Side-chain edits in a nanobody directed at a halobacterial acyl dehydratase

The target was an acyl dehydratase from Halobacteria: MPPQEGDTHVVERSFSPETVRQFADLSGDDQPRHTEPDPDGRLLVHGLLTATLPTEVGGELGVLGRTFEFEFHRPVYTGQTVRCACVVEAVEETDDRYDLTVGVTCTRDGDVVMTGSVTGIVEG

The starting binder was a nanobody, numbered sequentially along its chain: QVQLVESGGGLVQPGGSLRLSCAASGSSLFRRVMGWYRQAPGEQRESVASMIVEDYPDYADSVKGRFTISRDNAKNTVALQMNSLKPEDTAVYYCHALDVRGGKATEYWGQGTQVTVSS

The two are predicted to dock like this:
């Protein structure tokens, strides 16, 4: 089925301390905020780890991402559930593909933690 | 240019209900997050509920099961149905909208409406 404006995909995820530490190693961002627990035993989740949620949606839909813009508004800690909504905002059909613009919004406990815009391609 | 106007606050007994409403004017906000925050005297403003897209609400733990957020994109409004109210819910409630254009996010806040839960 061709993609349409308004198509909406929502994913949820929480990140464990083990996952955050693995991402710190993978990304090279191992600052103490990501590796040493706060008084409540939590680690700060990397902004780009949160940004894997829209990439998961893209992978499921067969979208080849071309540009990604994100703003990180509020912290996310391990154990908190992030809900990410991806909404197709524009679709342009060309030759044998669709060019998409996707709006991204993530919340945690009702608070907006990340917003973004993704452009990408889906073959027809 | 976006303006948010809340209504529906008031005084209510514990266990009672109130419905807050927020009307947004200016550009369309149908793709934006709309939601509610609250602030009690001497406290920091805290999130209550938000709605990223129609049918996908998110709530603070303290209000889950008691409060319901809804929106009417055609009228550019968002409402908060508050049931089983407790004295701890006493606060000024603010409508909040987040406008995202070209990757930039701008926050808009209403003036607030007082909710008082007291016997």
């Amino acid at each position: 089925m061709p993609p349409q404006e308004g198509d909406t995909h929502v994913v949820e995820r929480s990140f464990s301390p083990e996952t955050v530490r693995q991402f710190a190693d993978l990304s090279g961002d191992d600052q103490p905020r990501h590796t040493e627990p706060d008084p409540d035993g939590r680690l700060l989740v990397h902004g780009l780890l949160t940004a894997t949620l829209p990439t998961e949606v893209g992978g499921e839909l067969g979208v080849l991402g071309r540009t990604f813009e994100f703003e990180f508004h509020r912290p996310v800690y391990t154990g908190q559930t992030v809900r990410c909504a991806c909404v197709v905002e524009a679709v342009e059909e060309t030759d044998d593909r669709y060019d998409l613009t996707v709006g991204v919004t993530c919340t945690r406990d009702g608070d907006v933690v990340m917003t973004g815009s993704v452009t990408g391609i889906v073959e027809g | 240019q976006v303006q948010l106007v809340e209504s529906g606050g008031g005084l209510v007994q514990p266990g009672g209900s109130l419905r807050l409403s927020c009307a947004a004017s200016g550009s369309s906000l149908f793709r934006r997050v709309m939601g509610w925050y609250r602030q009690a005297p001497g406290e920091q403003r805290e999130s209550v509920a938000s709605m990223i897209v129609e049918d996908y609400p998110d709530y603070a733990d303290s209000v889950k099961g008691r409060f319901t957020i809804s929106r009417d994109n055609a009228k550019n409004t968002v409402a908060l149905q508050m049931n089983s109210l407790k004295p701890e819910d006493t606060a000024v409630y603010y409508c909040h909208a987040l406008d995202v254009r070209g990757g930039k996010a701008t926050e808009y806040w209403g003036q607030g409406t007082q909710v008082t839960v007291s016997s």

All structures and binding outcomes described here were computed rather than measured.

1. The first mutant changed E to D at position 107, in CDR3, where the glutamate had formed a salt bridge with target R74. With this edit, predicted affinity slipped below that of the starting design, which remained the reference. Aspartate keeps the charge on a shorter side chain, but the complex could not be modelled reliably, so the cause was unclear.

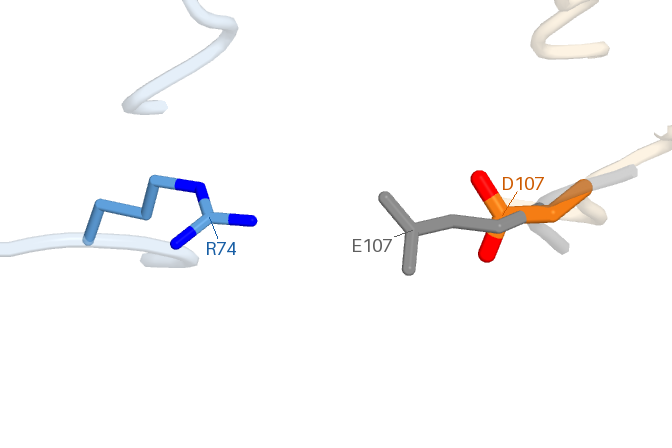
E to D at position 107 beside target R74, with the old side chain in gray, the new one in orange and the target in blue. These views use one predicted model apiece and draw its polar contacts as dashes; the text counts only contacts that most of the models share.

2. Two edits were evaluated together: Y to G at position 59, in CDR2, and E to I at position 107. Y59 had grazed target D109 and G110, while E107 had paired with target R74. The mutant was predicted to bind about as strongly as the reference and was not kept. No dependable structure emerged, but since isoleucine cannot form a salt bridge, that pairing was perhaps dispensable.

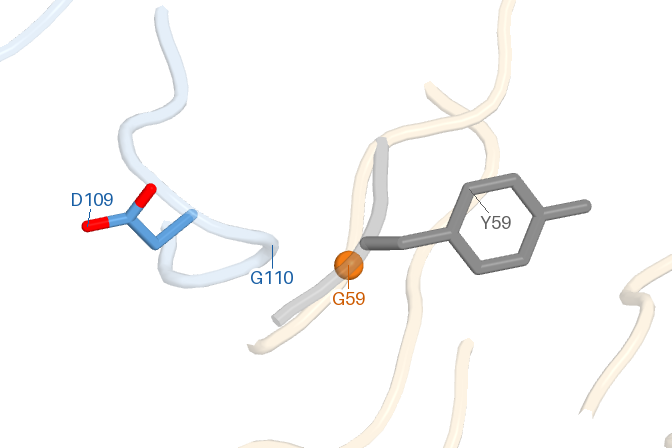
Y to G at position 59, with target D109 and G110.

3. This mutant changed Y to F at position 56, a CDR2 residue resting against target V10. The edit likely left complex formation unaffected, according to the prediction, and was not adopted. F56 lay against target V10 and R83, and binder D58 also gained contact with that arginine. The tyrosine hydroxyl apparently contributed little.

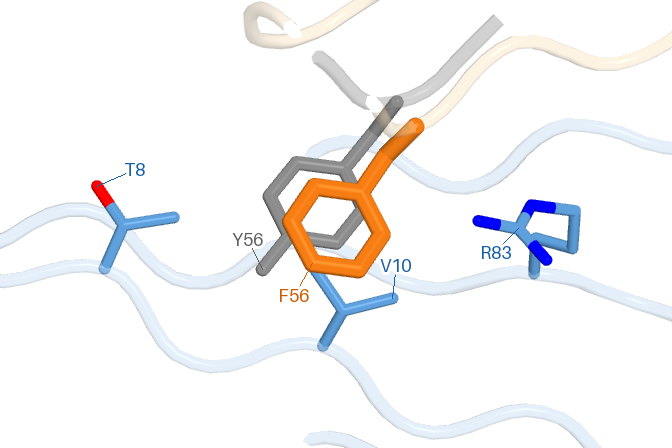
Y to F at position 56, with target T8, V10 and R83.

4. P to Q at position 57, in CDR2, was combined with G to N at position 103, in CDR3. The P57 backbone had hydrogen-bonded to target R83, and binder G103 had brushed target E69 and E71. The mutant was predicted to bind worse, and the reference stood. Its placement on the target was uncertain. Proline and glycine both influence backbone shape, so either replacement might have disturbed a loop.

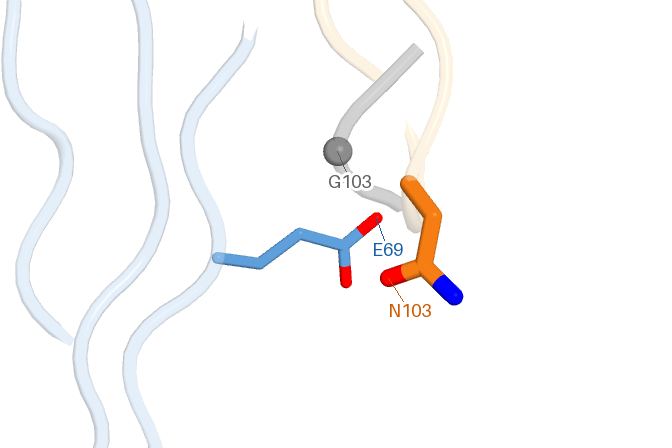
G to N at position 103, with target E69.

5. The next edits were V to L at position 53, in CDR2, and L to F at position 98, in CDR3. The old residues had touched target T8 and V112, respectively. Where both edits were made, computed affinity climbed, and this mutant became the reference. L53 met target V87 and F98 spread across target H73, V112 and T115, although binder R31 stopped packing against target E89. Larger nonpolar side chains plausibly covered the target's strands better, but neither edit was tested alone.

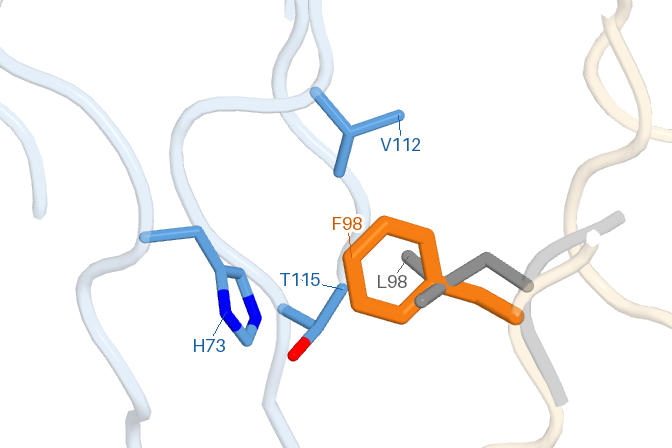
L to F at position 98, with target H73, V112 and T115.

6. P to S at position 57 was evaluated with V to Y at position 100, in CDR3. P57 had made its backbone bond to target R83, and V100 had lightly contacted target T115 and G116. The mutant was predicted to bind far more weakly than the reference and was discarded. A loosened CDR2 or crowding by the tyrosine could have been responsible, though no trustworthy structure was available to tell.

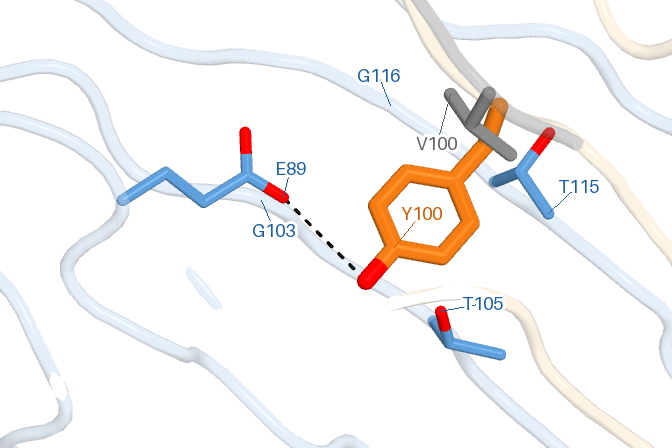
V to Y at position 100, with target E89, G103, T105, T115 and G116.

7. This mutant carried I to L at position 52, in CDR2, and G to F at position 102, in CDR3. I52 had sat against target A85, T105 and T107, whereas G102 had scarcely reached target E69 and S117. The pair was predicted to favor complex formation strongly and gave the new reference. L52 contacted target R83, A85 and T105, while F102 lay against target E89 and T101 and made a backbone hydrogen bond to that glutamate. Binder Y56 gained a backbone bond to target R83 and binder V100 settled against target T105, while binder V33, Y37 and S47 lost some packing. The added ring probably covered unused surface, although the two contributions were not separated here.

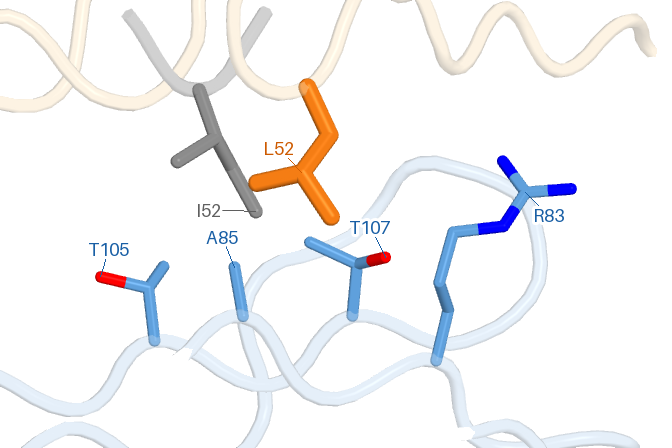
I to L at position 52, with target R83, A85, T105 and T107.

8. R to K at position 32, in CDR1, was paired with Y to V at position 56. In the reference, R32 lay across target V87 and T105 and formed a salt bridge with target E89. Y56 touched target V10 and R83, with a backbone bond to the latter. The mutant was expected to bind much worse and was dropped. K32 held no stable contact, V56 kept only target V10, and binder F102 lost its backbone bond. Positive charge alone seemed insufficient at position 32, but losing the ring at 56 may also have mattered.

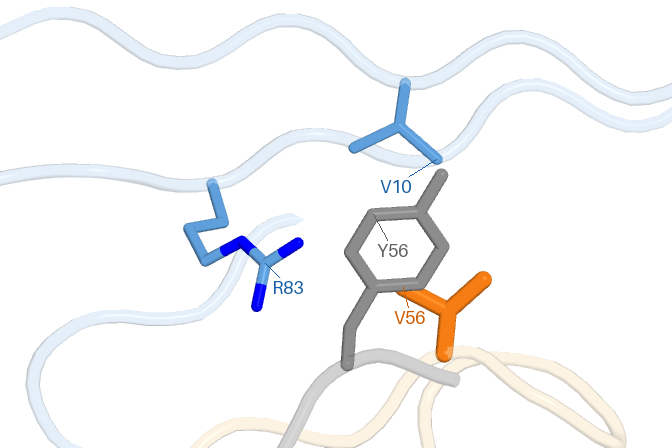
Y to V at position 56, with target V10 and R83.

9. A single edit, R to V at position 32, replaced the arginine that spanned target V87, E89 and T105. Predicted affinity slipped, leaving the reference in place. V32 reached only target T105, which binder L52 no longer packed against, while binder F102 gained target A90. The short, neutral valine presumably lacked both the reach and the charge that suited this site.

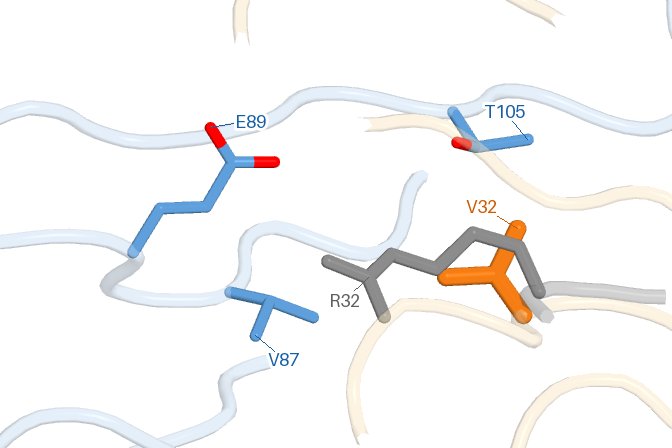
R to V at position 32, with target V87, E89 and T105.

10. F to T at position 102 was evaluated alone. The phenylalanine had covered target E89 and T101 and bonded to the former through its backbone. The mutant was computed to bind far more weakly than the reference and was set aside. T102 made no persistent contact, suggesting that the large ring had anchored this part of CDR3.

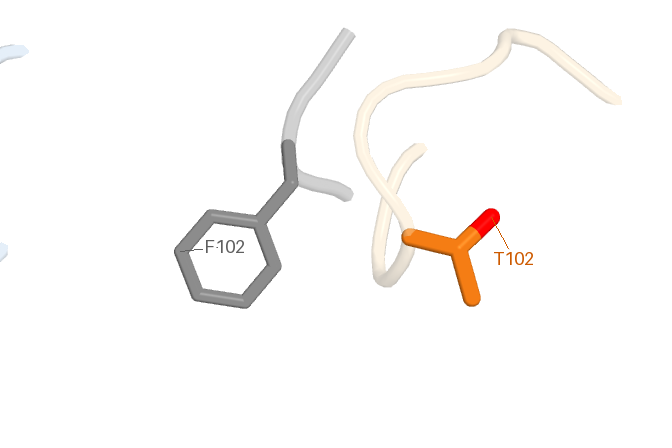
F to T at position 102, with the old binder superimposed on the new pose.

11. This mutant combined R to S at position 32 with F to N at position 102. Both old residues had engaged target E89, with R32 also on target V87 and T105 and F102 on target T101. The edits likely disfavored complex formation in the model and were not retained. S32 had no lasting contact, and N102 only skimmed target E89. Small polar side chains seemed poor substitutes, though the contacts did not explain why the penalty was milder than for threonine at 102 alone.

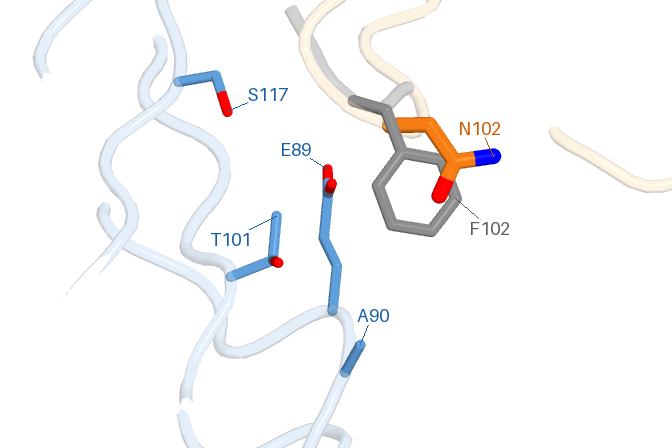
F to N at position 102, with target E89, A90, T101 and S117.

12. P to I at position 57 accompanied A to S at position 105, in CDR3. The proline backbone had bonded to target R83, and the alanine had rested on target T115. The mutant was predicted to bind worse, so the reference was unchanged. S105 kept that contact and added a hydrogen bond to target E71. Target R83 gained a salt bridge with binder D58 but lost its backbone bonds with binder positions 56 and 57. Proline may have held CDR2 in a shape suited to those bonds.

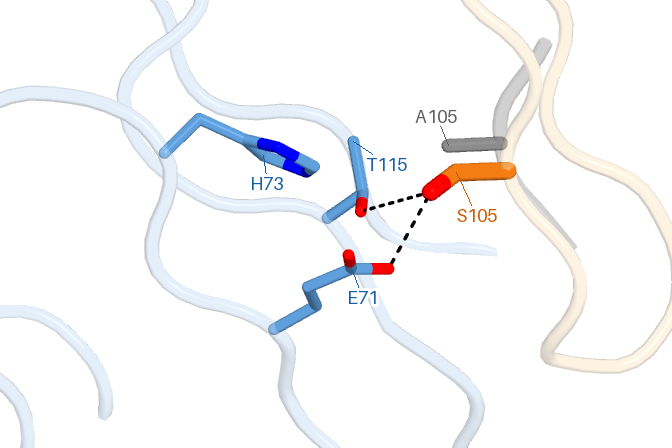
A to S at position 105, with target E71, H73 and T115.

13. The edits here were R to L at position 32 and V to R at position 100. R32 had contacted target V87, E89 and T105, and V100 had lain on target T105 and T115. Where both were made, modelled affinity fell sharply, and the mutant was rejected. L32 made no steady contact, while R100 touched target T105 and took over the salt bridge to target E89. Binder Y56 and F102 lost their backbone bonds. A salt bridge supplied from another loop apparently could not replace the original arrangement.

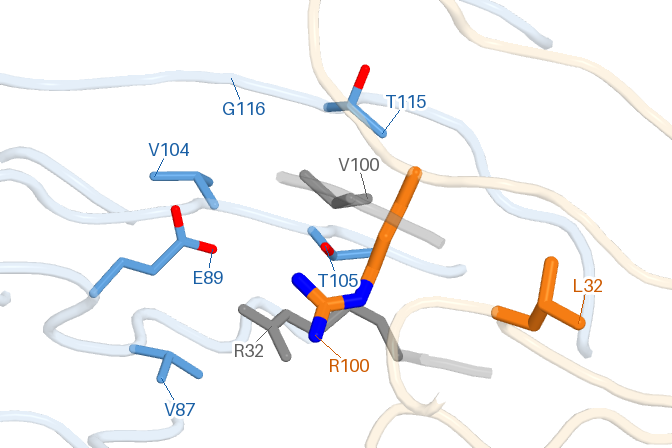
V to R at position 100 and R to L at position 32, with target V87, E89, V104, T105, T115 and G116.

14. V to N at position 100 was evaluated alone, replacing the valine that lay on target T105 and T115. The mutant was predicted to bind more strongly and became the reference. N100 hydrogen-bonded to target T105 and to the backbone of target V104 and G116, although binder L52 lost contact with target T105. A compact amide probably suited the polar groups on these strands better than a nonpolar side chain did.

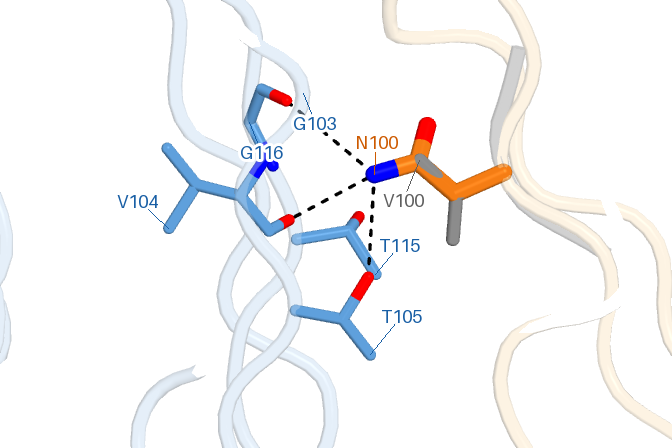
V to N at position 100, with target G103, V104, T105, T115 and G116.

15. R to V at position 32 was tried in this new background, where the arginine still lay on target V87 and T105 and paired with target E89. The edit was predicted to disfavor complex formation strongly and was not kept. V32 had no stable contact, binder F30 left target E89, and binder Y56 lost its backbone bond. New contacts from binder R31, V33 and S47 apparently did not compensate, suggesting that R32 also helped position the surrounding interface.

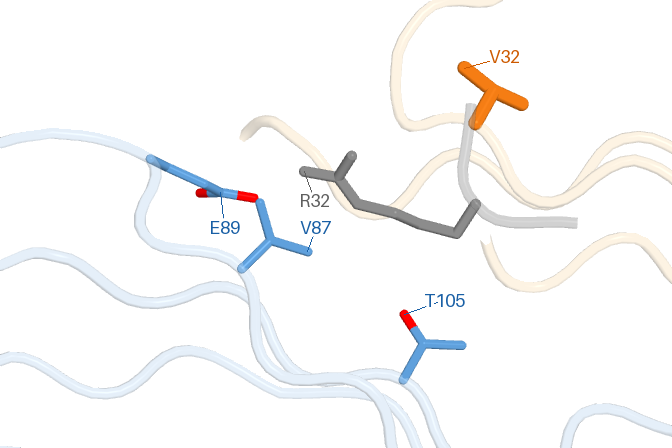
R to V at position 32, shown against target V87, E89 and T105.

The best design overall was mutant 14, which had a confidently modelled interface and was predicted to bind far better than the start. It carried I to L at position 52, V to L at position 53, L to F at position 98, V to N at position 100 and G to F at position 102.

Its sequence was: QVQLVESGGGLVQPGGSLRLSCAASGSSLFRRVMGWYRQAPGEQRESVASMLLEDYPDYADSVKGRFTISRDNAKNTVALQMNSLKPEDTAVYYCHAFDNRFGKATEYWGQGTQVTVSS

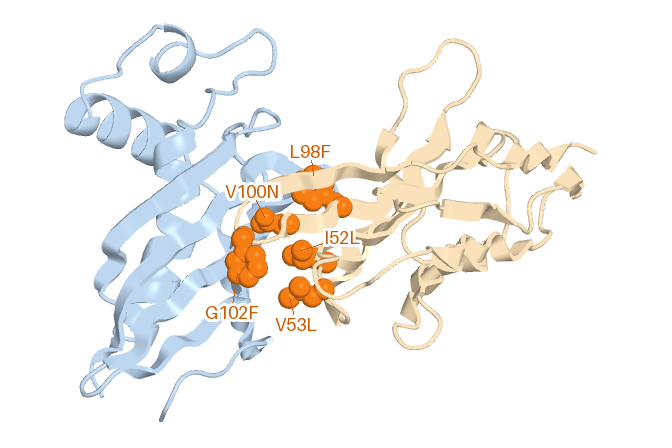
The whole final complex, with the target in pale blue, the binder in pale orange and the side chains that differ from the start as orange spheres.

The predictions favored a binder that covered the target's strands while meeting their polar groups. The clearest preferences were arginine at position 32, spanning target V87 and T105 and pairing with target E89; a large aromatic residue at 102, over target E89, A90 and T101; and a small amide at 100, bonding to the target backbone. Leucines at 52 and 53, around target A85, and phenylalanine at 98, on target V112 and T115, were favored only as parts of paired edits. Near target V10 and R83, either tyrosine or phenylalanine served at 56, followed by proline at 57. The predictions argued against shortening R32 or placing a small polar residue at 102. Less certainly, because these edits were never isolated, they also disfavored valine at 56, replacing P57, and bulky tyrosine or arginine at 100.